# Editing a minibinder against a nicotinamide-nucleotide amidohydrolase family protein

The binder covered a helix and a neighbouring exposed strand on its target, a nicotinamide-nucleotide amidohydrolase family protein from an Actinomycetota bacterium. The first helix of this 77-residue minibinder lay against the target's helix, while its third strand paired with the target's strand through backbone hydrogen bonds.

Target sequence: MTEPSVATALIDSLRQSGLKLAVAESLTGGQVAAAIVDVPGASDVFLGGVVAYATAAKTGMLGLSPALLESRGAVDADVAAEMARSCAERFATSCGVSKDRVLGLSSTGVAGPASQDGKPAGTVYVAACLGESIQVLDFHFEGDRNQVREQATQSALGLAVSLLRQL

Starting binder: MSLEEAADLAKDLFGFLKQLGMRRMRINVEVEDDDGNVDSQDFLFDEDDDDDTLTPSDDGDYPGAPPVRFRIMRARR

Predicted starting complex, target first:
């Protein structure tokens, strides 16, 4: 028996909870959104996402503080938290949904092989924001660039499912 | 969220991380309260245990269990 994918579990949990999803991606480059839309019926819950790959795009597209980005760099737990919070808020506003009903999910990190922002390759932050609560995971994944990105993708989706199961 | 509730979430999260090939992991869970104080606890998960129950680590070093930090914070505007 094949277990459902984490993306399928996420969609089912969102539907059952009456929640919507928005994503803000950096190192994962759209892989989180792609995994979500692979699931038939994703449009019931998925509002969309932003790939804010350049540091400046995090300010321009997601409203992150330039001072935060200058002091902490783009690969940072607080940056991941703000990416998740901001995308939830912005998609809620744009789509006419209460922000308390939108789960924001974010990823930022160093896929490698070079280090970035003083962090070694494999350093990854994923965050989820729902209501007044933000959860941030910080990892150091092993593997090459694509393996790091895939682990980040699955970890972000897993965080979202785990959060929803606690509701 | 209490530390106990965060531990339950970490237990469920380990279930997903096993699918990534993580057979053992040490999860440091940090919970920030309304006053900014942080409670923290390490938990050890091992896929070879028949019981996925989250238990506090009873030694400070567990080879093959890479650390993961899990922080629960409050969203602010």
């Amino acid at each position: 028996m094949t277990e459902p994918s984490v993306a399928t579990a996420l969609i089912d949990s969102l539907r059952q909870s009456g929640l919507k999803l928005a994503v803000a991606e950096s190192l994962t480059g759209g892989q989180v959104a792609a995994a979500i839309v692979d699931v038939p019926g994703a449009s019931d819950v998925f509002l969309g996402g932003v790939v804010a790959y350049a540091t400046a795009a995090k300010t321009g597209m997601l409203g992150l503080s330039p001072a935060l980005l200058e002091s902490r760099g783009a690969v940072d737990a607080d940056v991941a938290a703000e990416m998740a919070r901001s995308c939830a808020e912005r998609f809620a506003t744009s789509c006419g949904v209460s922000k308390d009903r939108v789960l924001g999910l974010s990823s930022t990190g160093v896929a490698g092989p070079a280090s970035q922002d003083g962090k070694p390759a494999g350093t990854v932050y994923v965050a989820a924001c729902l209501g007044e609560s933000i959860q941030v995971l910080d990892f150091h994944f092993e593997g090459d660039r694509n393996q790091v990105r895939e682990q980040a993708t699955q970890s972000a989706l897993g965080l979202a499912v785990s959060l929803l199961r606690q509701l | 969220m209490s530390l106990e509730e965060a531990a339950d979430l970490a237990k469920d999260l380990f279930g997903f991380l096993k699918q990534l090939g993580m057979r053992r992991m040490r999860i440091n869970v940090e919970v920030e309260d309304d006053d900014g104080n942080v409670d923290s606890q390490d938990f050890l998960f091992d896929e070879d245990d028949d019981d996925d129950t989250l238990t506090p680590s009873d030694d400070g070093d567990y080879p093959g269990a890479p650390p993961v930090r899990f922080r629960i914070m409050r969203a602010r505007r």

All structures and binding outcomes here were computed, and none was measured. Each candidate was made from, and compared with, the current lead, the best design up to that point.

## 1. Position 17

Methionine in place of the binder's Leu17 was predicted to be neutral. This helix residue still touched the target's Phe139 and now also reached Ser155, but the longer, more flexible side chain brought no evident advantage. Leucine stayed.

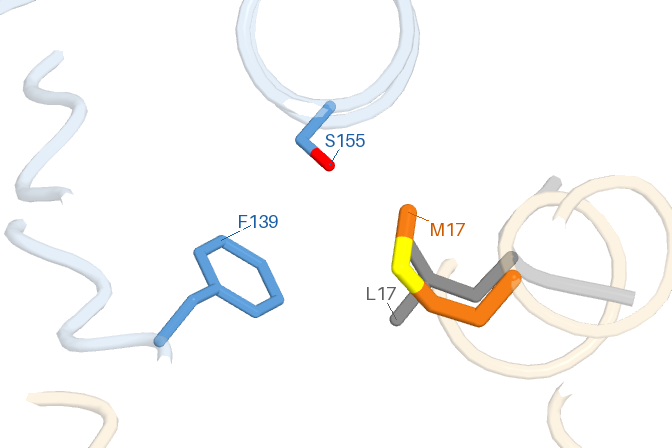
Methionine in place of Leu17 near the target's Phe139 and Ser155, with the old side chain gray, the new one orange and target residues blue. Dashes in these pictures mark polar contacts in a single prediction; the discussion ignores those that don't recur across predictions.

## 2. Position 16

With leucine in place of Phe16, the binder ranked about the same. The helix's phenylalanine had covered the target's Val6, Gly158, Val161 and Arg165, whereas leucine reached only Gly158 and Val161. A new contact between binder Leu17 and target Ser155 may have compensated. The current lead was unchanged.

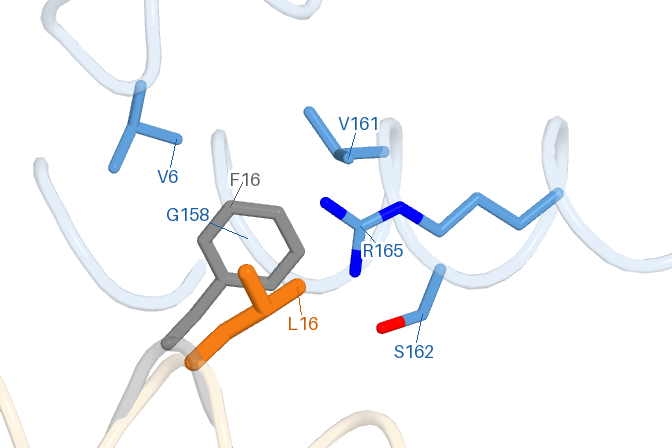
Leucine in place of Phe16, with the target's Val6, Gly158, Val161 and Arg165.

## 3. Positions 70 and 73

Alanine in place of Phe70 and isoleucine in place of Met73, both in the binder's third strand, left predicted binding essentially unchanged. Alanine kept the target's Leu137 but lost Gln135; isoleucine kept Val136 but lost the backbone hydrogen bond to Ile134. New hydrogen bonds from the binder's helix may have offset these losses. Neither edit was kept.

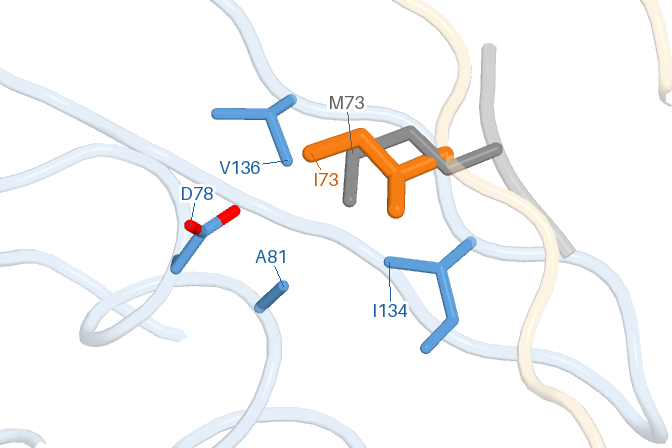
Isoleucine in place of Met73, with the target's Ile134 and Val136.

## 4. Positions 2 and 16

A candidate with threonine in place of Ser2 and tryptophan in place of Phe16 ranked higher. Binder position 2 had no stable target contact either way. Tryptophan retained the target's Val6, Gly158 and Val161, and exchanged Arg165 for Ala9. Its broad ring plausibly suited this nonpolar patch, where glycine leaves room, although the paired edits prevented assigning credit. Both entered the current lead.

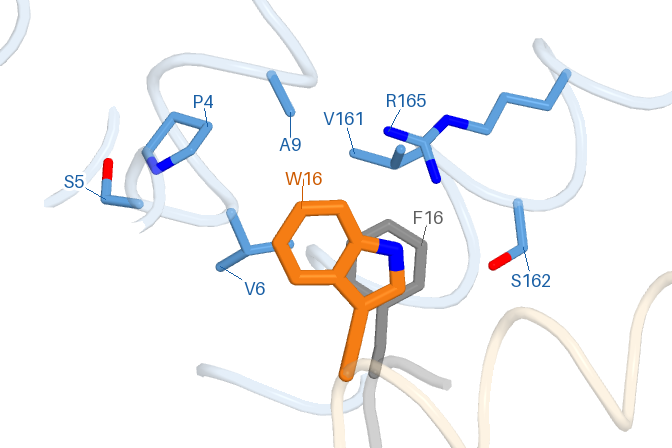
Tryptophan in place of Phe16, with the target's Val6, Ala9, Val161 and Arg165.

## 5. Position 13

Phenylalanine in place of the binder's Leu13 was predicted to be strongly deleterious. Leucine had sat against the target's Leu137 and Gly158, and the ring added Phe139, Ser155 and Leu159. However, the binder's Leu17 lost its hold on Phe139 and Ser155. The ring may have been too bulky for this space, so that extra contacts meant crowding. The edit was dropped.

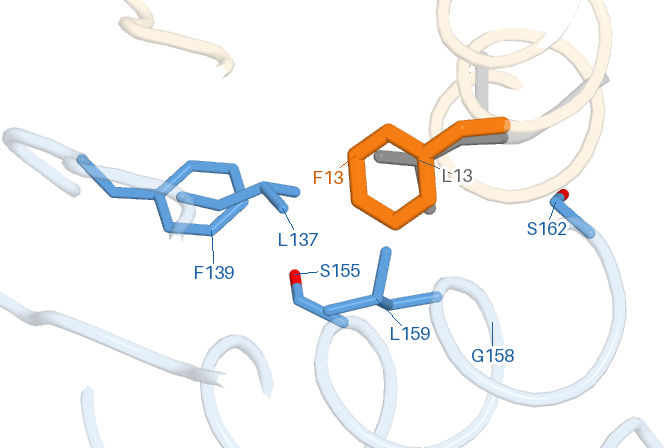
Phenylalanine in place of Leu13, with the target's Leu137, Phe139, Ser155 and Leu159.

## 6. Position 66

Asparagine in place of Pro66, in the binder's third strand, made an expected stronger binder. Proline had touched the target's His140, while asparagine had no lasting partner, so the contacts did not explain the gain. Removing proline's backbone constraint might have helped the strand settle. This became the current lead.

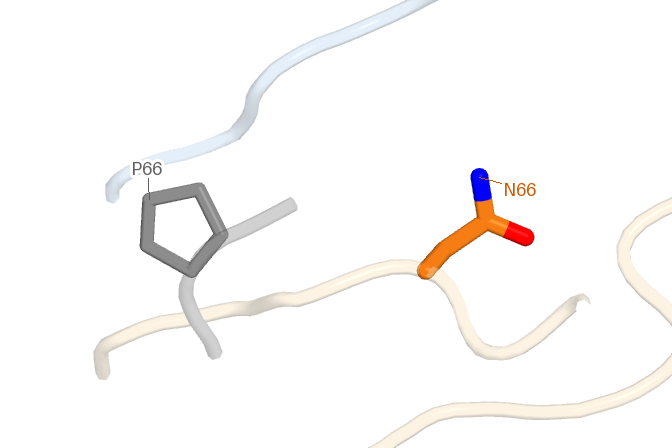
Asparagine in place of Pro66, with the old binder laid onto the new pose and no target residue close enough to draw.

## 7. Positions 16 and 73

With histidine in place of Trp16 and phenylalanine in place of Met73, the binder was predicted to bind worse. Histidine hydrogen-bonded to the backbone of the target's Gln154 but lost Ala9 and Val161. Phenylalanine added packing against the target's Ala81, Ile134 and Val136. Reduced nonpolar cover at position 16 may have outweighed that addition. Neither edit was retained.

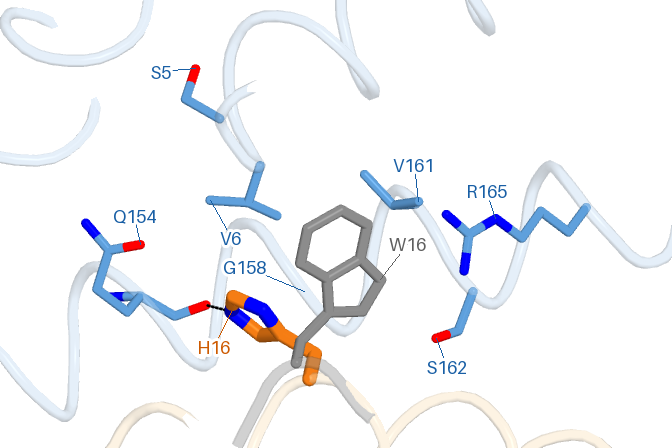
Histidine in place of Trp16, with the target's Val6, Gln154, Gly158 and Val161.

## 8. Positions 13 and 16

Phenylalanine in place of both Leu13 and Trp16 ranked far lower. The ring at binder position 13 again reached the target's Phe139, Ser155 and Leu159, while that at 16 gained Gln154 but lost Ala9 and Val161. A smaller neighbour thus failed to rescue Phe13, which had already been costly alone. The current lead stood.

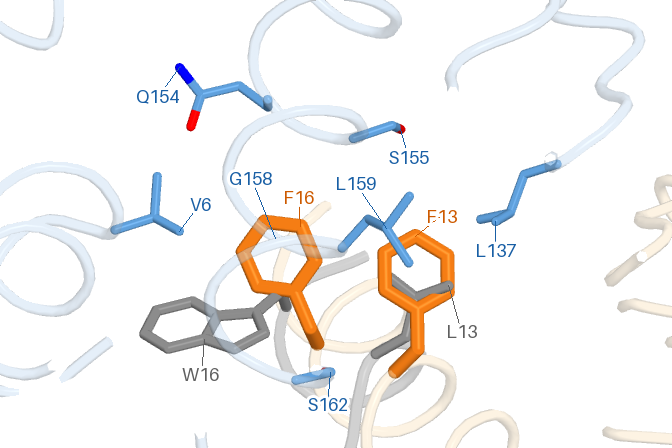
Phenylalanine in place of Leu13 and Trp16, with the target's Val6, Leu137, Ser155 and Gly158.

## 9. Positions 12 and 16

Glutamate in place of Asp12, with methionine in place of Trp16, made the binder less likely to bind, by the model. Glutamate preserved the salt bridge to the target's Arg165 but lost the hydrogen bond to Ser162, and methionine touched only Val161. The binder's Leu13 also lost Gly158 and Ser162, suggesting a more loosely seated helix. Either edit could have been responsible, and both were discarded.

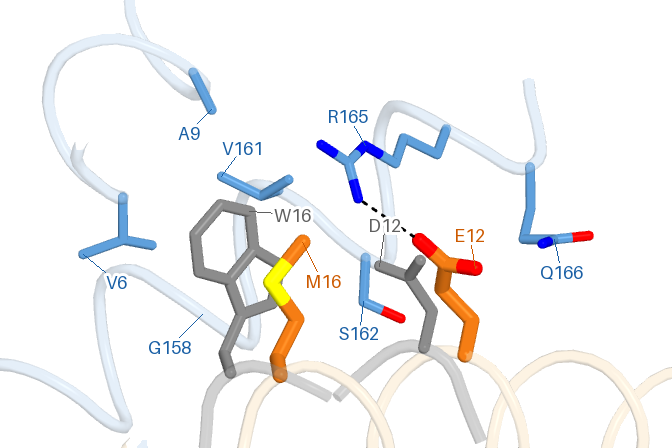
Glutamate in place of Asp12 and methionine in place of Trp16, with the target's Val161, Ser162 and Arg165.

## 10. Position 16

Histidine in place of the binder's Trp16, with no other edit, ranked lower. It again gave up the target's Ala9 and Val161 for a hydrogen bond to the Gln154 backbone. In this lead, the smaller, more polar ring apparently could not replace tryptophan's packing, which could also account for candidate 7. Tryptophan stayed.

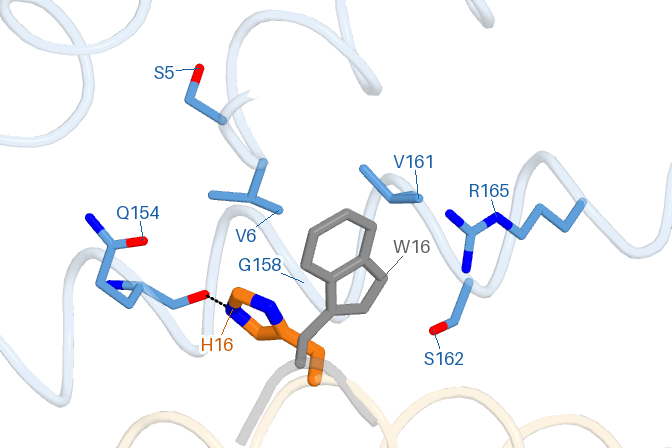
Histidine in place of Trp16, near the target's Val6, Gln154 and Val161.

## 11. Position 77

Tryptophan in place of Arg77, the binder's last residue, was predicted to bind much worse. Arginine had no settled partner; tryptophan lay against the target's Arg85 and Cys129 and hydrogen-bonded to the Gly131 backbone. The binder's Ala75 lost Arg85, perhaps reflecting a displaced tail, but the contacts did not explain so large a fall. The edit was set aside.

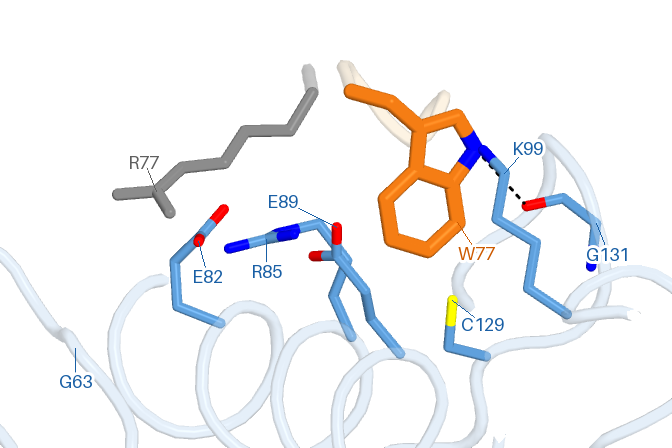
Tryptophan in place of Arg77, with the target's Arg85, Cys129 and Gly131.

## 12. Positions 1 and 74

Isoleucine in place of Met1 and leucine in place of Arg74 gave an expected much weaker binder. Position 1 lost only a glancing contact with the target's Leu163. On the binder's strand, arginine had formed a salt bridge with the target's Glu132, whereas uncharged leucine merely grazed Glu132 and Ser133. That lost charge pair was the likelier cause, though it was not tested separately. Both edits were dropped.

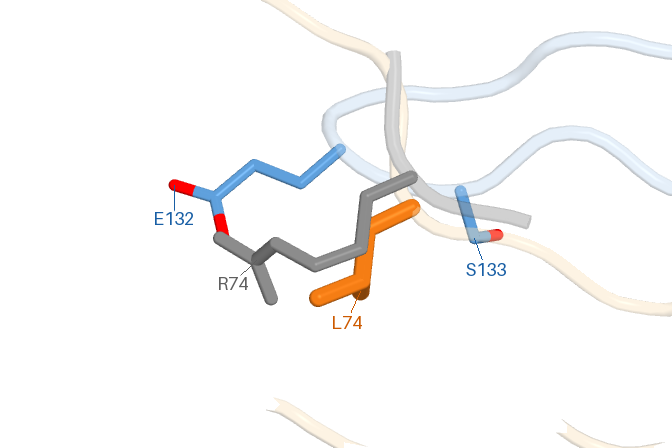
Leucine in place of Arg74, with the target's Glu132 and Ser133.

## 13. Positions 20 and 52

Isoleucine in place of Leu20, together with valine in place of Asp52, was predicted to be beneficial. In the binder's helix, isoleucine met the target's Gln151 and Gln154 just as leucine had, and loop position 52 stayed clear of the target. The contacts left the gain unexplained; a subtly better fit or reduced negative charge might have contributed. Both edits joined the current lead.

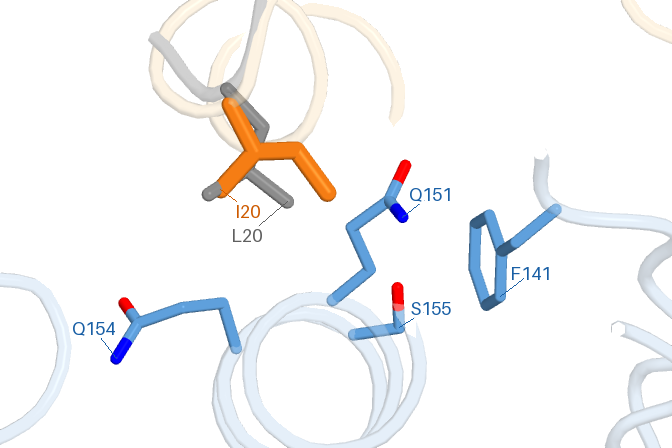
Isoleucine in place of Leu20, with the target's Gln151 and Gln154.

## 14. Positions 16 and 73

Histidine in place of Trp16 and phenylalanine in place of Met73 ranked about level with the current lead. Histidine touched only the target's Gly158, and phenylalanine matched methionine's contacts with Ile134 and Val136. The binder's Met22 gained the target's Phe139 and Phe141, but it had also done so in candidate 7, so the contacts did not explain the milder result. The cost of this pair seemed to depend on the surrounding design. Neither edit was adopted.

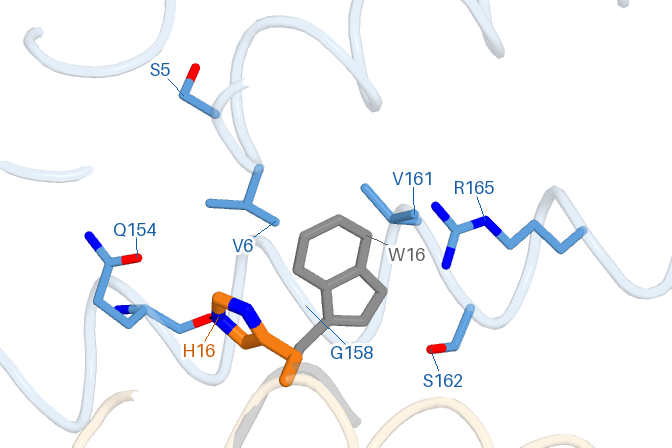
Histidine in place of Trp16, with the target's Val6, Gly158 and Val161.

## 15. Positions 16 and 75

The binder ranked far lower with histidine in place of Trp16 and isoleucine in place of Ala75. Histidine hydrogen-bonded to the target's Arg165 but lost Val6, Ala9 and Val161. Isoleucine, just beyond the binder's strand, kept the backbone bond to the target's Glu132 while its packing shifted from Glu132 to Arg85. Given candidate 14, extra bulk at position 75 was a reasonable but unproven suspect. The current lead remained.

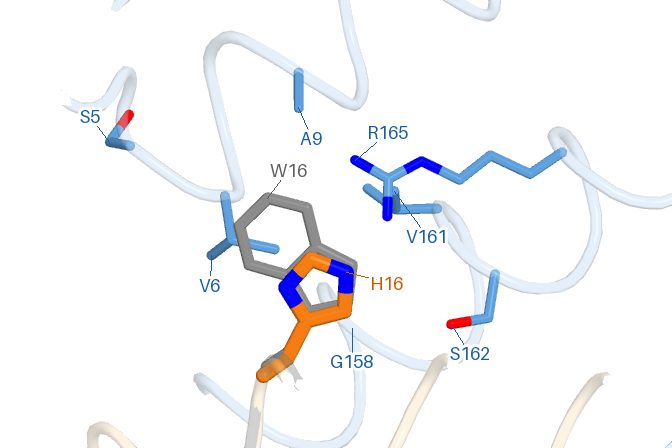
Histidine in place of Trp16, with the target's Val6, Ala9, Gly158 and Arg165.

## 16. Positions 9 and 70

Aspartate in place of Leu9 and asparagine in place of Phe70 were predicted to be severely deleterious. The binder could no longer be placed reliably, so its new contacts were unknown. Leucine had rested on the target's Ser162, Leu163 and Gln166, and phenylalanine on Gln135 and Leu137. Polar groups are costly to bury, which may have disrupted either site. Neither edit was kept.

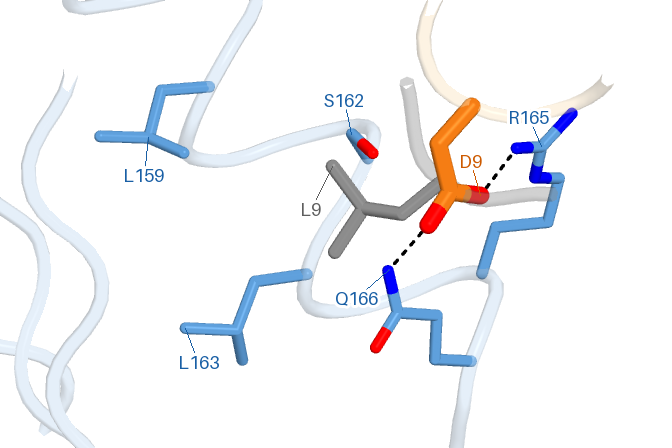
Aspartate in place of Leu9, with the target's Ser162, Leu163 and Gln166.

## What the predictions favored

Candidate 13 was the best design and ranked far above the start, with a confidently predicted interface. It carried Thr2, Trp16, Ile20, Val52 and Asn66.

Final binder: MTLEEAADLAKDLFGWLKQIGMRRMRINVEVEDDDGNVDSQDFLFDEDDDDVTLTPSDDGDYPGANPVRFRIMRARR

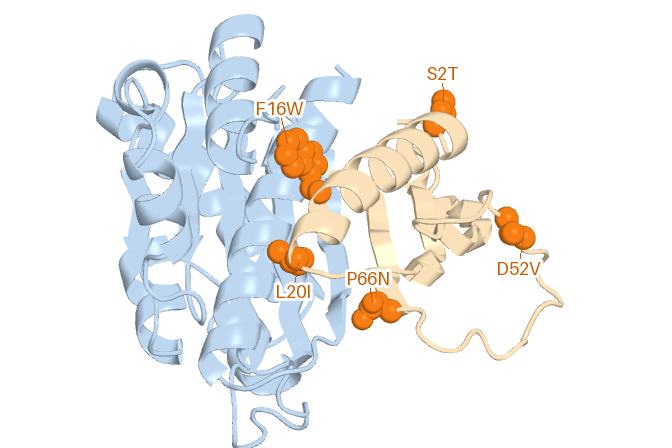
The final complex, with the target pale blue, the binder pale orange and side chains that differ from the start as orange spheres.

Along the binder's helix, the predictions favored nonpolar side chains sized to their sites: leucine at 9 against the target's Leu163, leucine at 13 against Leu137, and tryptophan at 16 over Val6, Ala9, Gly158 and Val161. Position 17 accepted leucine or methionine beside the target's Phe139, and the best design had isoleucine at 20. Binder Asp12 supplied polar links to the target's Ser162 and Arg165.

Along the binder's strand, they favored keeping the backbone pairing of residues 69, 71, 73 and 75 with the target, nonpolar residues at 70 and 73, and a positive charge at 74 facing the target's Glu132. Asparagine was preferred to proline at 66.

The clearest edits to avoid were phenylalanine at binder position 13 and tryptophan at 77, both predicted to be harmful despite added contacts. Histidine at 16 was usually unfavorable. Evidence from paired edits also argued against glutamate at 12, leucine at 74, a bulky residue at 75, and polar residues at 9 and 70 together.